Engineer: The target is a DUF3303 domain-containing protein from the TACK group, possibly a single domain of it: MTFGFIIFYKVKRMTPEEAQKAREEWSKFRRMTAREELAEEPGGGGVRMVGEYSHCWGMPYSGFLVVESEDLKSFHEWWHKFRELTRWYVDEVHTVISQKVEHV

The starting minibinder has 93 residues: GKLSEEDSERVLDLIYDYVENGGSISVSELFRRLIEIAGDNVDVSDDVLVMNIRHDGIPFSVVVSSRPISEEEVRARLKDDKDYMLFLVFEDN

Modelled complex:
């Protein structure tokens, strides 16, 4: 069973220097997430970031992420790292948890 | 109030088991068990349960709803935490 996670986020107003730092930190985190996905561990090695979207027109968010995992505890560990990294510039995070539809 | 680290882990484990096992217990029983763990630290009204979690030192709210709920209503129920996780739990009966 694969779970899907939609993570809506709001960023604070930032100076250009802060925005550049945030982008660099986020880029490193994305690469770490991708490296952990490729790890050959039982259960798929954690989480996969399957989409990253800027702007939520008609909604009060800066953007959202789409993440997948077969294991809710693996997602929770990833989410902890995500929040630790981003808390200084992401003011709010709203996560919706769902089940991915599998087609035969 | 916020749940202790231990009670936070217990409610998260319970919710995760419920979601992963395809509703092996009823929604009413899930709510009853969550309330039993959370005690005075849970806000329950109109089929929506809100708990303030602390897990590994990170605070966030957990919202469990047995009905569709708008973002505006969720925000109105949140106290101090701006981070939340929403679990929609329906029985298919």
């Amino acid at each position: 069973m694969t779970f899907g996670f939609i993570i809506f986020y709001k960023v604070k107003r930032m100076t250009p220097e802060e925005a550049q730092k945030a982008r660099e930190e986020w880029s490193k985190f994305r690469r770490m997430t991708a490296r952990e996905e490729l790890a050959e561990e039982p259960g798929g090695g954690g989480v996969r970031m399957v989409g990253e979207y800027s702007h939520c027109w008609g909604m009060p968010y800066s953007g959202f992420l789409v993440v997948e995992s077969e294991d809710l505890k693996s997602f929770h560990e990833w989410w902890h790292k995500f929040r630790e990294l981003t808390r200084w510039y992401v003011d709010e995070v709203h996560t919706v948890i769902s089940q991915k539809v599998e087609h035969v | 109030g916020k749940l202790s680290e231990e009670d936070s882990e217990r409610v998260l484990d319970l919710i995760y088991d419920y979601v992963e096992n395809g509703g092996s217990i009823s929604v009413s029983e899930l709510f009853r068990r969550l309330i039993e763990i959370a005690g005075d630290n849970v806000d329950v009204s109109d089929d929506v349960l809100v708990m303030n979690i602390r897990h590994d030192g990170i605070p966030f709210s957990v919202v469990v709803s047995s009905r569709p709920i708008s973002e505006e209503e969720v925000r109105a129920r949140l106290k101090d935490d701006k981070d939340y996780m929403l679990f929609l739990v329906f029985e298919d009966n």

Which site are we looking at?

Analyst: A helical stretch of the target, L72 to R87, and a strand, D91 to I97, with nearby F3, F8 and Y61. All structures and binding outcomes here are computed predictions, not measurements. The starting binder has no reliable placement on the target. Each mutant is compared with the template, the best design so far.

Engineer: Should D56R/K82R/M85F go into the affinity-maturation round?

Analyst: Yes, it is predicted to boost binding, and it becomes the template. The binder now takes a defined position. In its loops, R56 forms a salt bridge with target E77 and rests on H80, while R82 lies against target D91 and E92. On strand 4, F85 nestles among target F75, H76, W79 and T95. Charge pairing and aromatic packing plausibly both help, but no change is tested alone.

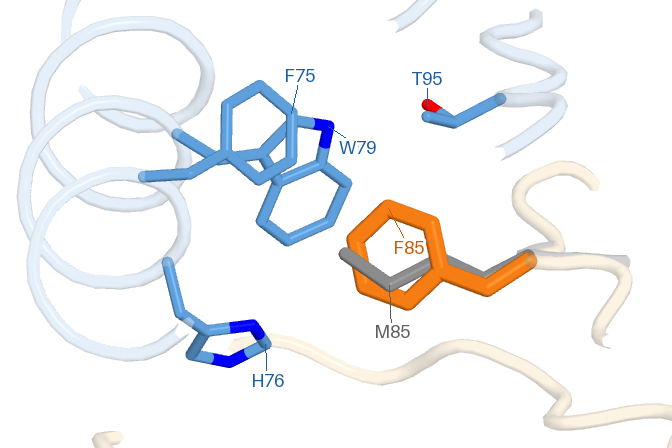
M85F beside target F75, H76, W79 and T95, with the old side chain gray, the new one orange and target residues blue. These views use one predicted model apiece and draw its polar contacts as dashes; the discussion ignores those that don't recur across predictions.

Engineer: If the binder carried Y16E/E20W/L86F, would binding get stronger?

Analyst: No, it is expected to weaken, and the placement becomes uncertain. In the template, Y16 on helix 1 touches target L72, K73 and H76, E20 touches target F3 and L72, and L86 on strand 4 pairs its backbone with target T95. Losing the tyrosine ring or adding bulk could each spoil that fit.

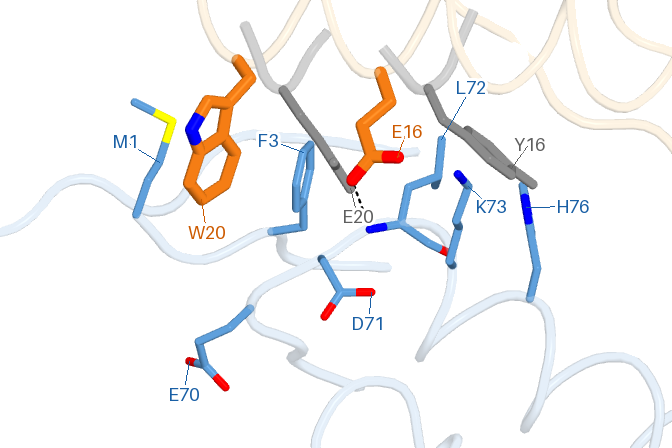
Y16E and E20W with target F3, D71, L72, K73 and H76.

Engineer: Is binding lost with H55D?

Analyst: No, predicted binding rises greatly, making this the template. On strand 2, H55 hydrogen-bonds to target H80. Aspartate bonds to target H76 instead and holds H80 through a backbone hydrogen bond. Binder I58 also gains packing on target E84 and R87. A short hydrogen-bond acceptor seems to suit these histidines.

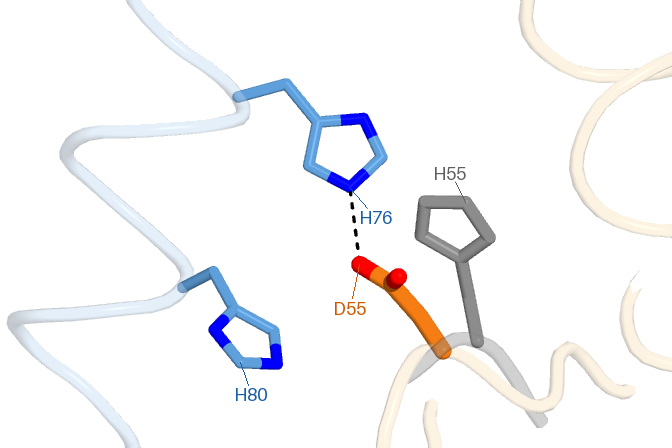
H55D with target H76 and H80.

Engineer: Is F87Q harmful or helpful to the complex?

Analyst: Harmful, by prediction. F87 on strand 4 leans on target I97, which polar glutamine hardly reaches, so a hydrophobic contact is probably being missed.

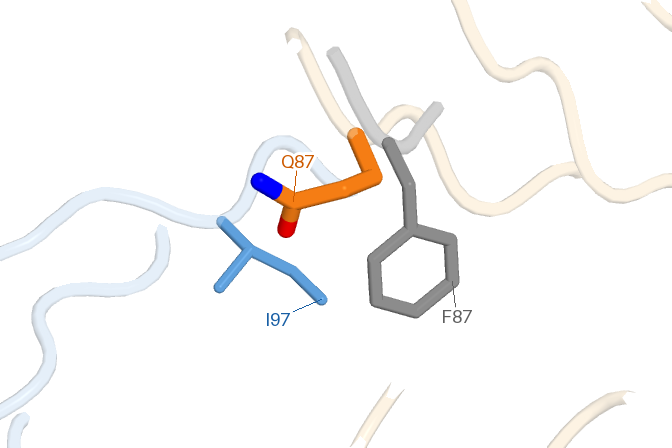
F87Q with target I97.

Engineer: Does F87A strengthen binding?

Analyst: No, modelled binding gets weaker. Alanine is nonpolar but makes no lasting contact, suggesting that covering target I97 also takes size.

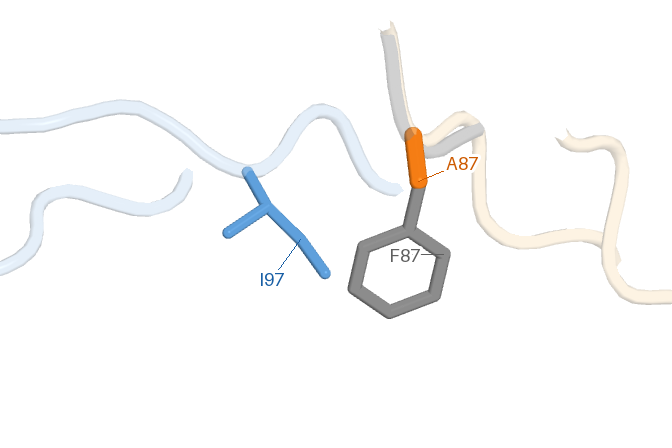
F87A with target I97.

Engineer: Should R56L/E71D be avoided?

Analyst: Yes, predicted binding drops sharply, with no dependable placement. Leucine cannot keep the salt bridge to target E77. On helix 3, E71 hydrogen-bonds to target Y61, and aspartate may fall short of it. Either change could be responsible.

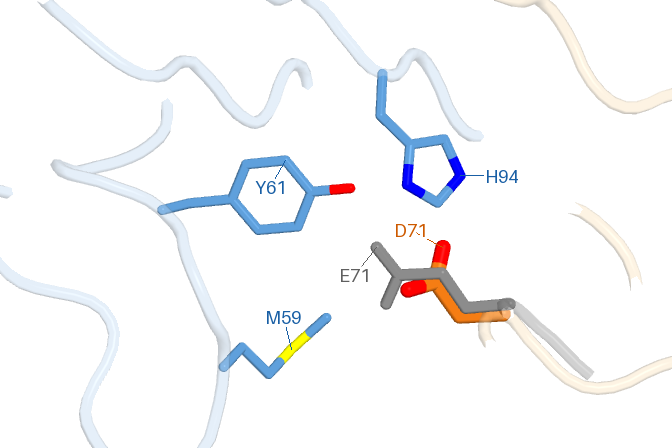
E71D with target M59, Y61 and H94.

Engineer: Does E20Q/L86S belong in the maturation round?

Analyst: It is optional; predicted binding is about the same, so the template stays. Q20 keeps the contacts with target F3 and L72 while removing a negative charge near target D71. S86 retains the backbone pairing with target T95 and adds a hydrogen bond to H94. The backbone may be what counts most at binder position 86.

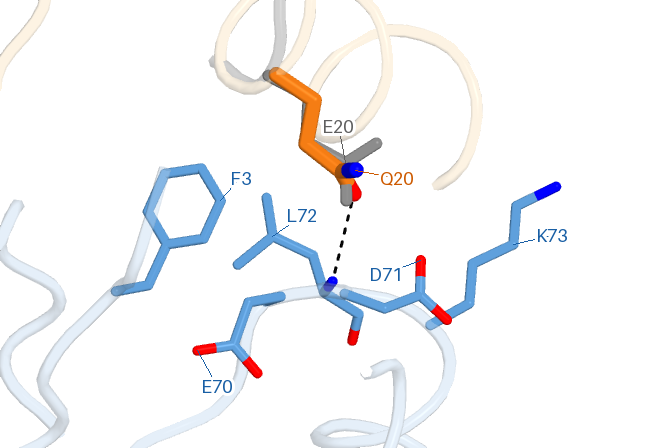
E20Q with target F3, D71 and L72.

Engineer: With E20A/D55Q/I58L, would binding get stronger?

Analyst: No, it is expected to stay about level, and the changes are not kept. A20 only grazes target F3 and L72, while Q55 hydrogen-bonds to target H76 and H80. On strand 3, L58 keeps target H80 and R87 but loses W79 and E84. Binder F60 and F85 gain packing on target H76, perhaps offsetting the losses.

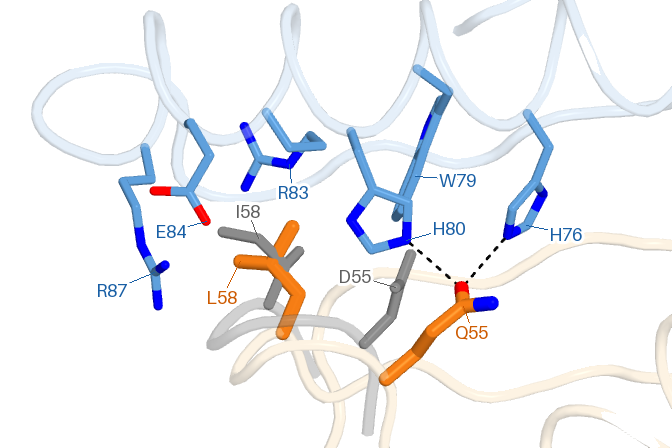
D55Q and I58L with target H76, W79, H80, E84 and R87.

Engineer: Is binding lost with D55R?

Analyst: Yes, computed binding declines steeply, despite a new salt bridge to target E77. The hydrogen bond to target H76 goes, and binder I58 leaves target R87. Arginine might also compete with the binder's adjacent R56 for the same glutamate.

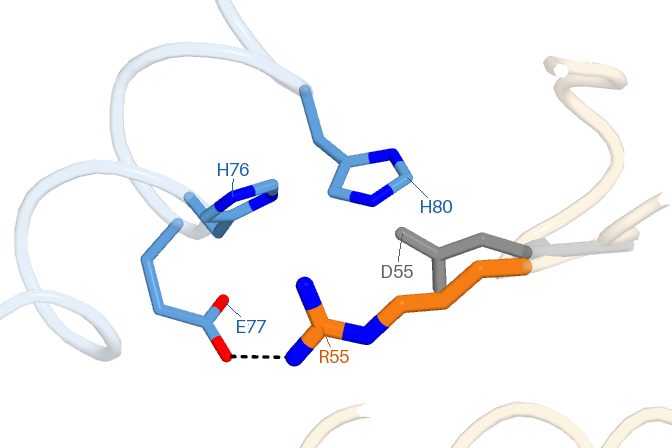
D55R with target H76, E77 and H80.

Engineer: Does E71L/R82K help or harm the complex?

Analyst: It is predicted to harm it. L71 trades target Y61 for H94. R82 has a salt bridge and a hydrogen bond to target D91, which lysine scarcely touches, and binder L86 loses its pairing with target T95. Positive charge alone may not replace arginine, though the two changes are not separated.

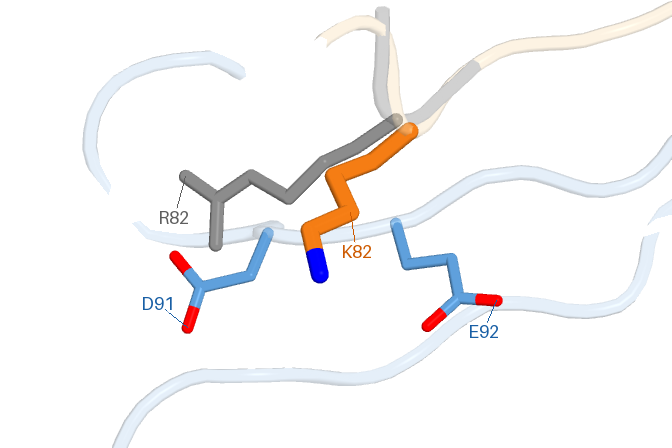
R82K with target D91 and E92.

Engineer: Does E20F/R82W strengthen binding?

Analyst: No, modelled binding is much weaker, and the binder has no clear position. The rings replace E20, which bonds to the backbone of target L72, and R82, which pairs with target D91. Added bulk or lost polar contacts could explain it.

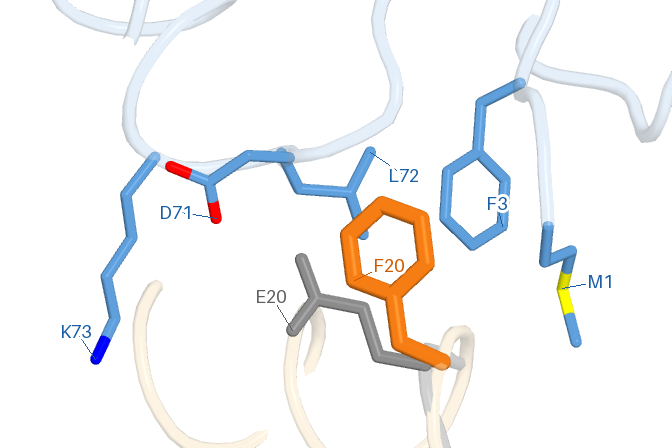
E20F laid onto the template's pose, with target F3, D71 and L72.

Engineer: Should we avoid V19T/R75Y/Y84W?

Analyst: Yes, expected binding falls a long way. On helix 1, T19 loses target F3, and E20 lets go of target F3 and L72. On helix 3, Y75 reaches target H94 but gives up the salt bridge to E92. On strand 4, W84 meets target W79 and loses the backbone bonds to V93 and T95. The damage is probably shared among these patches.

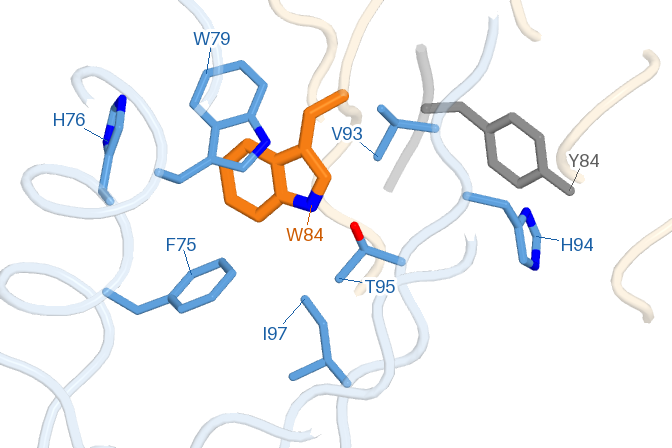
Y84W with target W79, V93, H94 and T95.

Engineer: Should E71I go into the maturation round?

Analyst: No, it is predicted to undermine binding. Isoleucine merely brushes target M59 and Y61, and the hydrogen bonds from binder E71 and R75 to that tyrosine disappear. It apparently offers too little packing in return.

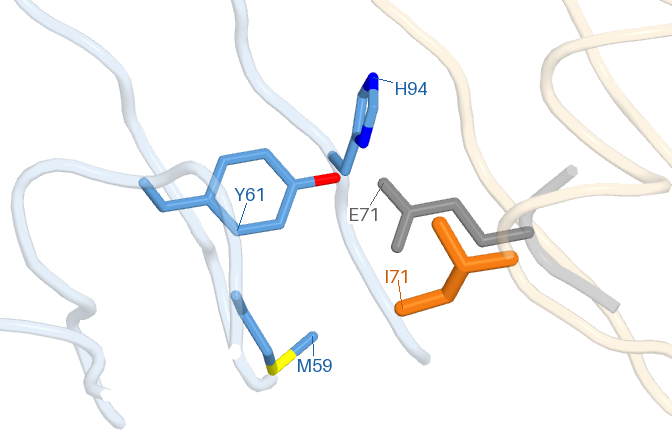
E71I with target M59, Y61 and H94.

Engineer: If the binder carried Y16F/E71K, would it bind more tightly?

Analyst: No, predicted binding weakens greatly. F16 still lies on target L72 and H76 but loses K73 and the hydrogen bond to H76. K71 touches target Y61 without bonding to it. The missing hydrogen bonds or the reversed charge may be to blame.

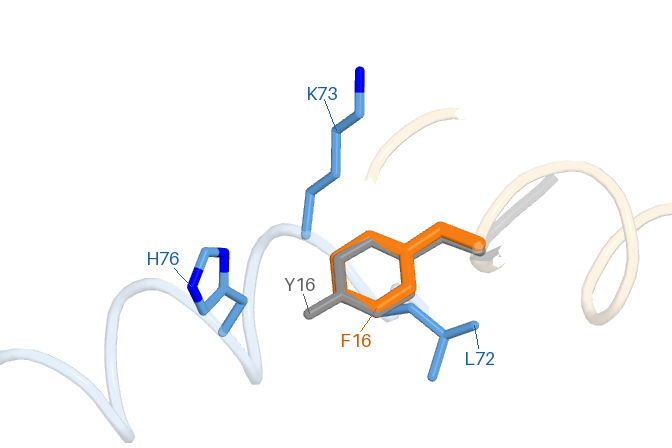
Y16F with target L72, K73 and H76.

Engineer: Is binding lost with E71L/Y84F?

Analyst: No, there is a large computed gain, and this becomes the template. L71 leaves target Y61 for F8, a hydrophobic partner it does not reach in E71L/R82K. F84 keeps tyrosine's backbone bonds to target V93 and T95 and its packing on H94. Binder L86 adds a backbone bond to target I97, and R75 settles against target H94. Longer strand pairing and new packing may explain the gain, but neither change can take sole credit.

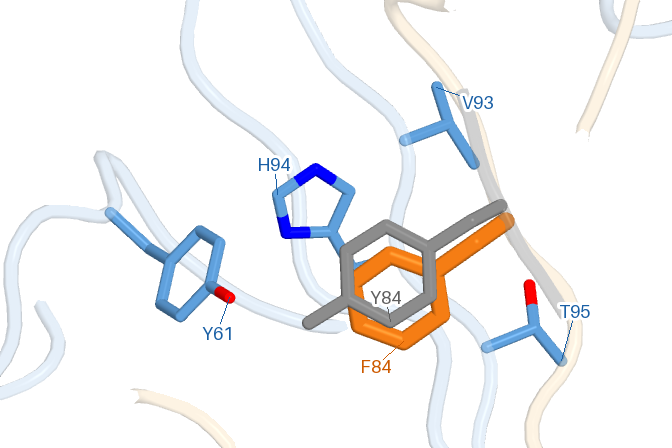
Y84F with target Y61, V93, H94 and T95.

Engineer: Is R75Q/D83F/F84L harmful or helpful?

Analyst: Very harmful, in the prediction. Q75 bonds to target Y61 but loses the salt bridge to E92. On strand 4, F83 still packs against the target but lacks aspartate's bridge to target R83 and its bond to the V93 backbone. L84 keeps the contacts of F84, so the lost charge pairs seem the likelier cause.

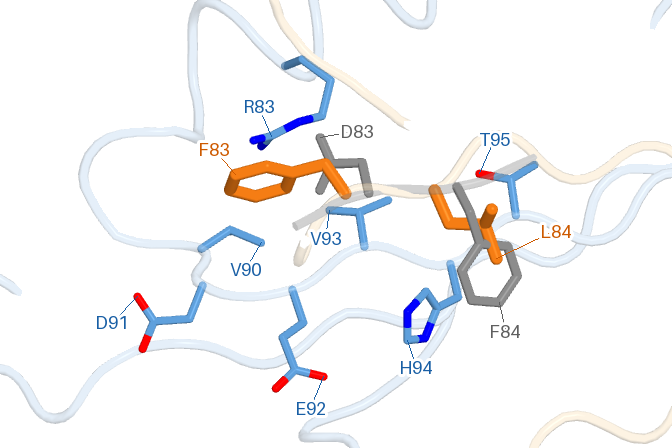
D83F and F84L with target R83, D91, E92, V93, H94 and T95.

Engineer: Does R56F strengthen binding?

Analyst: No, predicted binding is far weaker. Phenylalanine finds no stable partner, giving up the salt bridge to target E77 and the packing on H80. Binder D55, I58 and D83 also lose contacts, suggesting that the arginine steadies its surroundings.

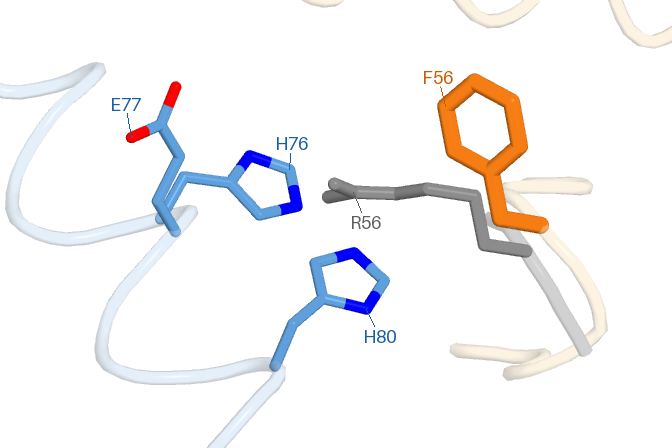
R56F with target H76, E77 and H80.

Engineer: Which design is best overall?

Analyst: The one carrying H55D/D56R/E71L/K82R/Y84F/M85F. It is predicted to bind far better than the start, with a confidently modelled interface: GKLSEEDSERVLDLIYDYVENGGSISVSELFRRLIEIAGDNVDVSDDVLVMNIRDRGIPFSVVVSSRPISLEEVRARLKDDRDFFLFLVFEDN

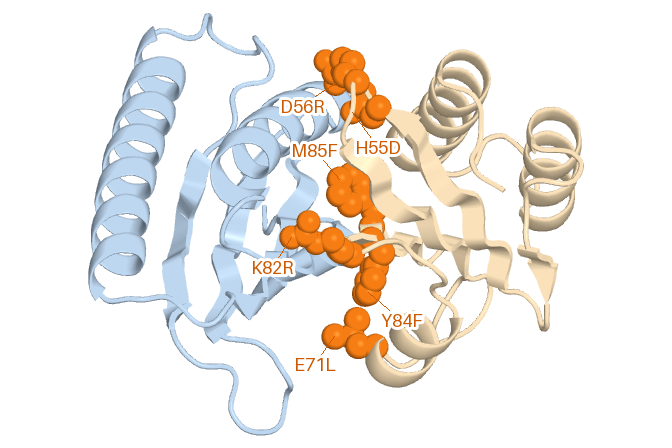
The whole final complex, with the target pale blue, the binder pale orange and side chains that differ from the start as orange spheres.

Engineer: What does this target want from a binder?

Analyst: The predictions favor a strand whose backbone, at binder positions 84 and 86, pairs with target V93, T95 and I97. Large hydrophobic side chains accompany it, with F85 against target F75 and W79, and F87 on target I97. Along the target helix, they favor arginine at binder position 56 for target E77, and a hydrogen-bonding side chain at 55, such as aspartate, that reaches target H76.

The evidence is less direct, coming from combined changes, for binder Y16 and V19 near target L72, and for binder R75, R82 and D83 facing target E92, D91 and R83 respectively. Leucine at binder position 71 is favored in the company of F84, while positions 20 and 86 show some tolerance.

The predictions argue against arginine at binder position 55, hydrophobic replacements for R56, and small or polar replacements for F87. They also disfavor the combinations that put a bulky ring at position 20 or break the strand pairing.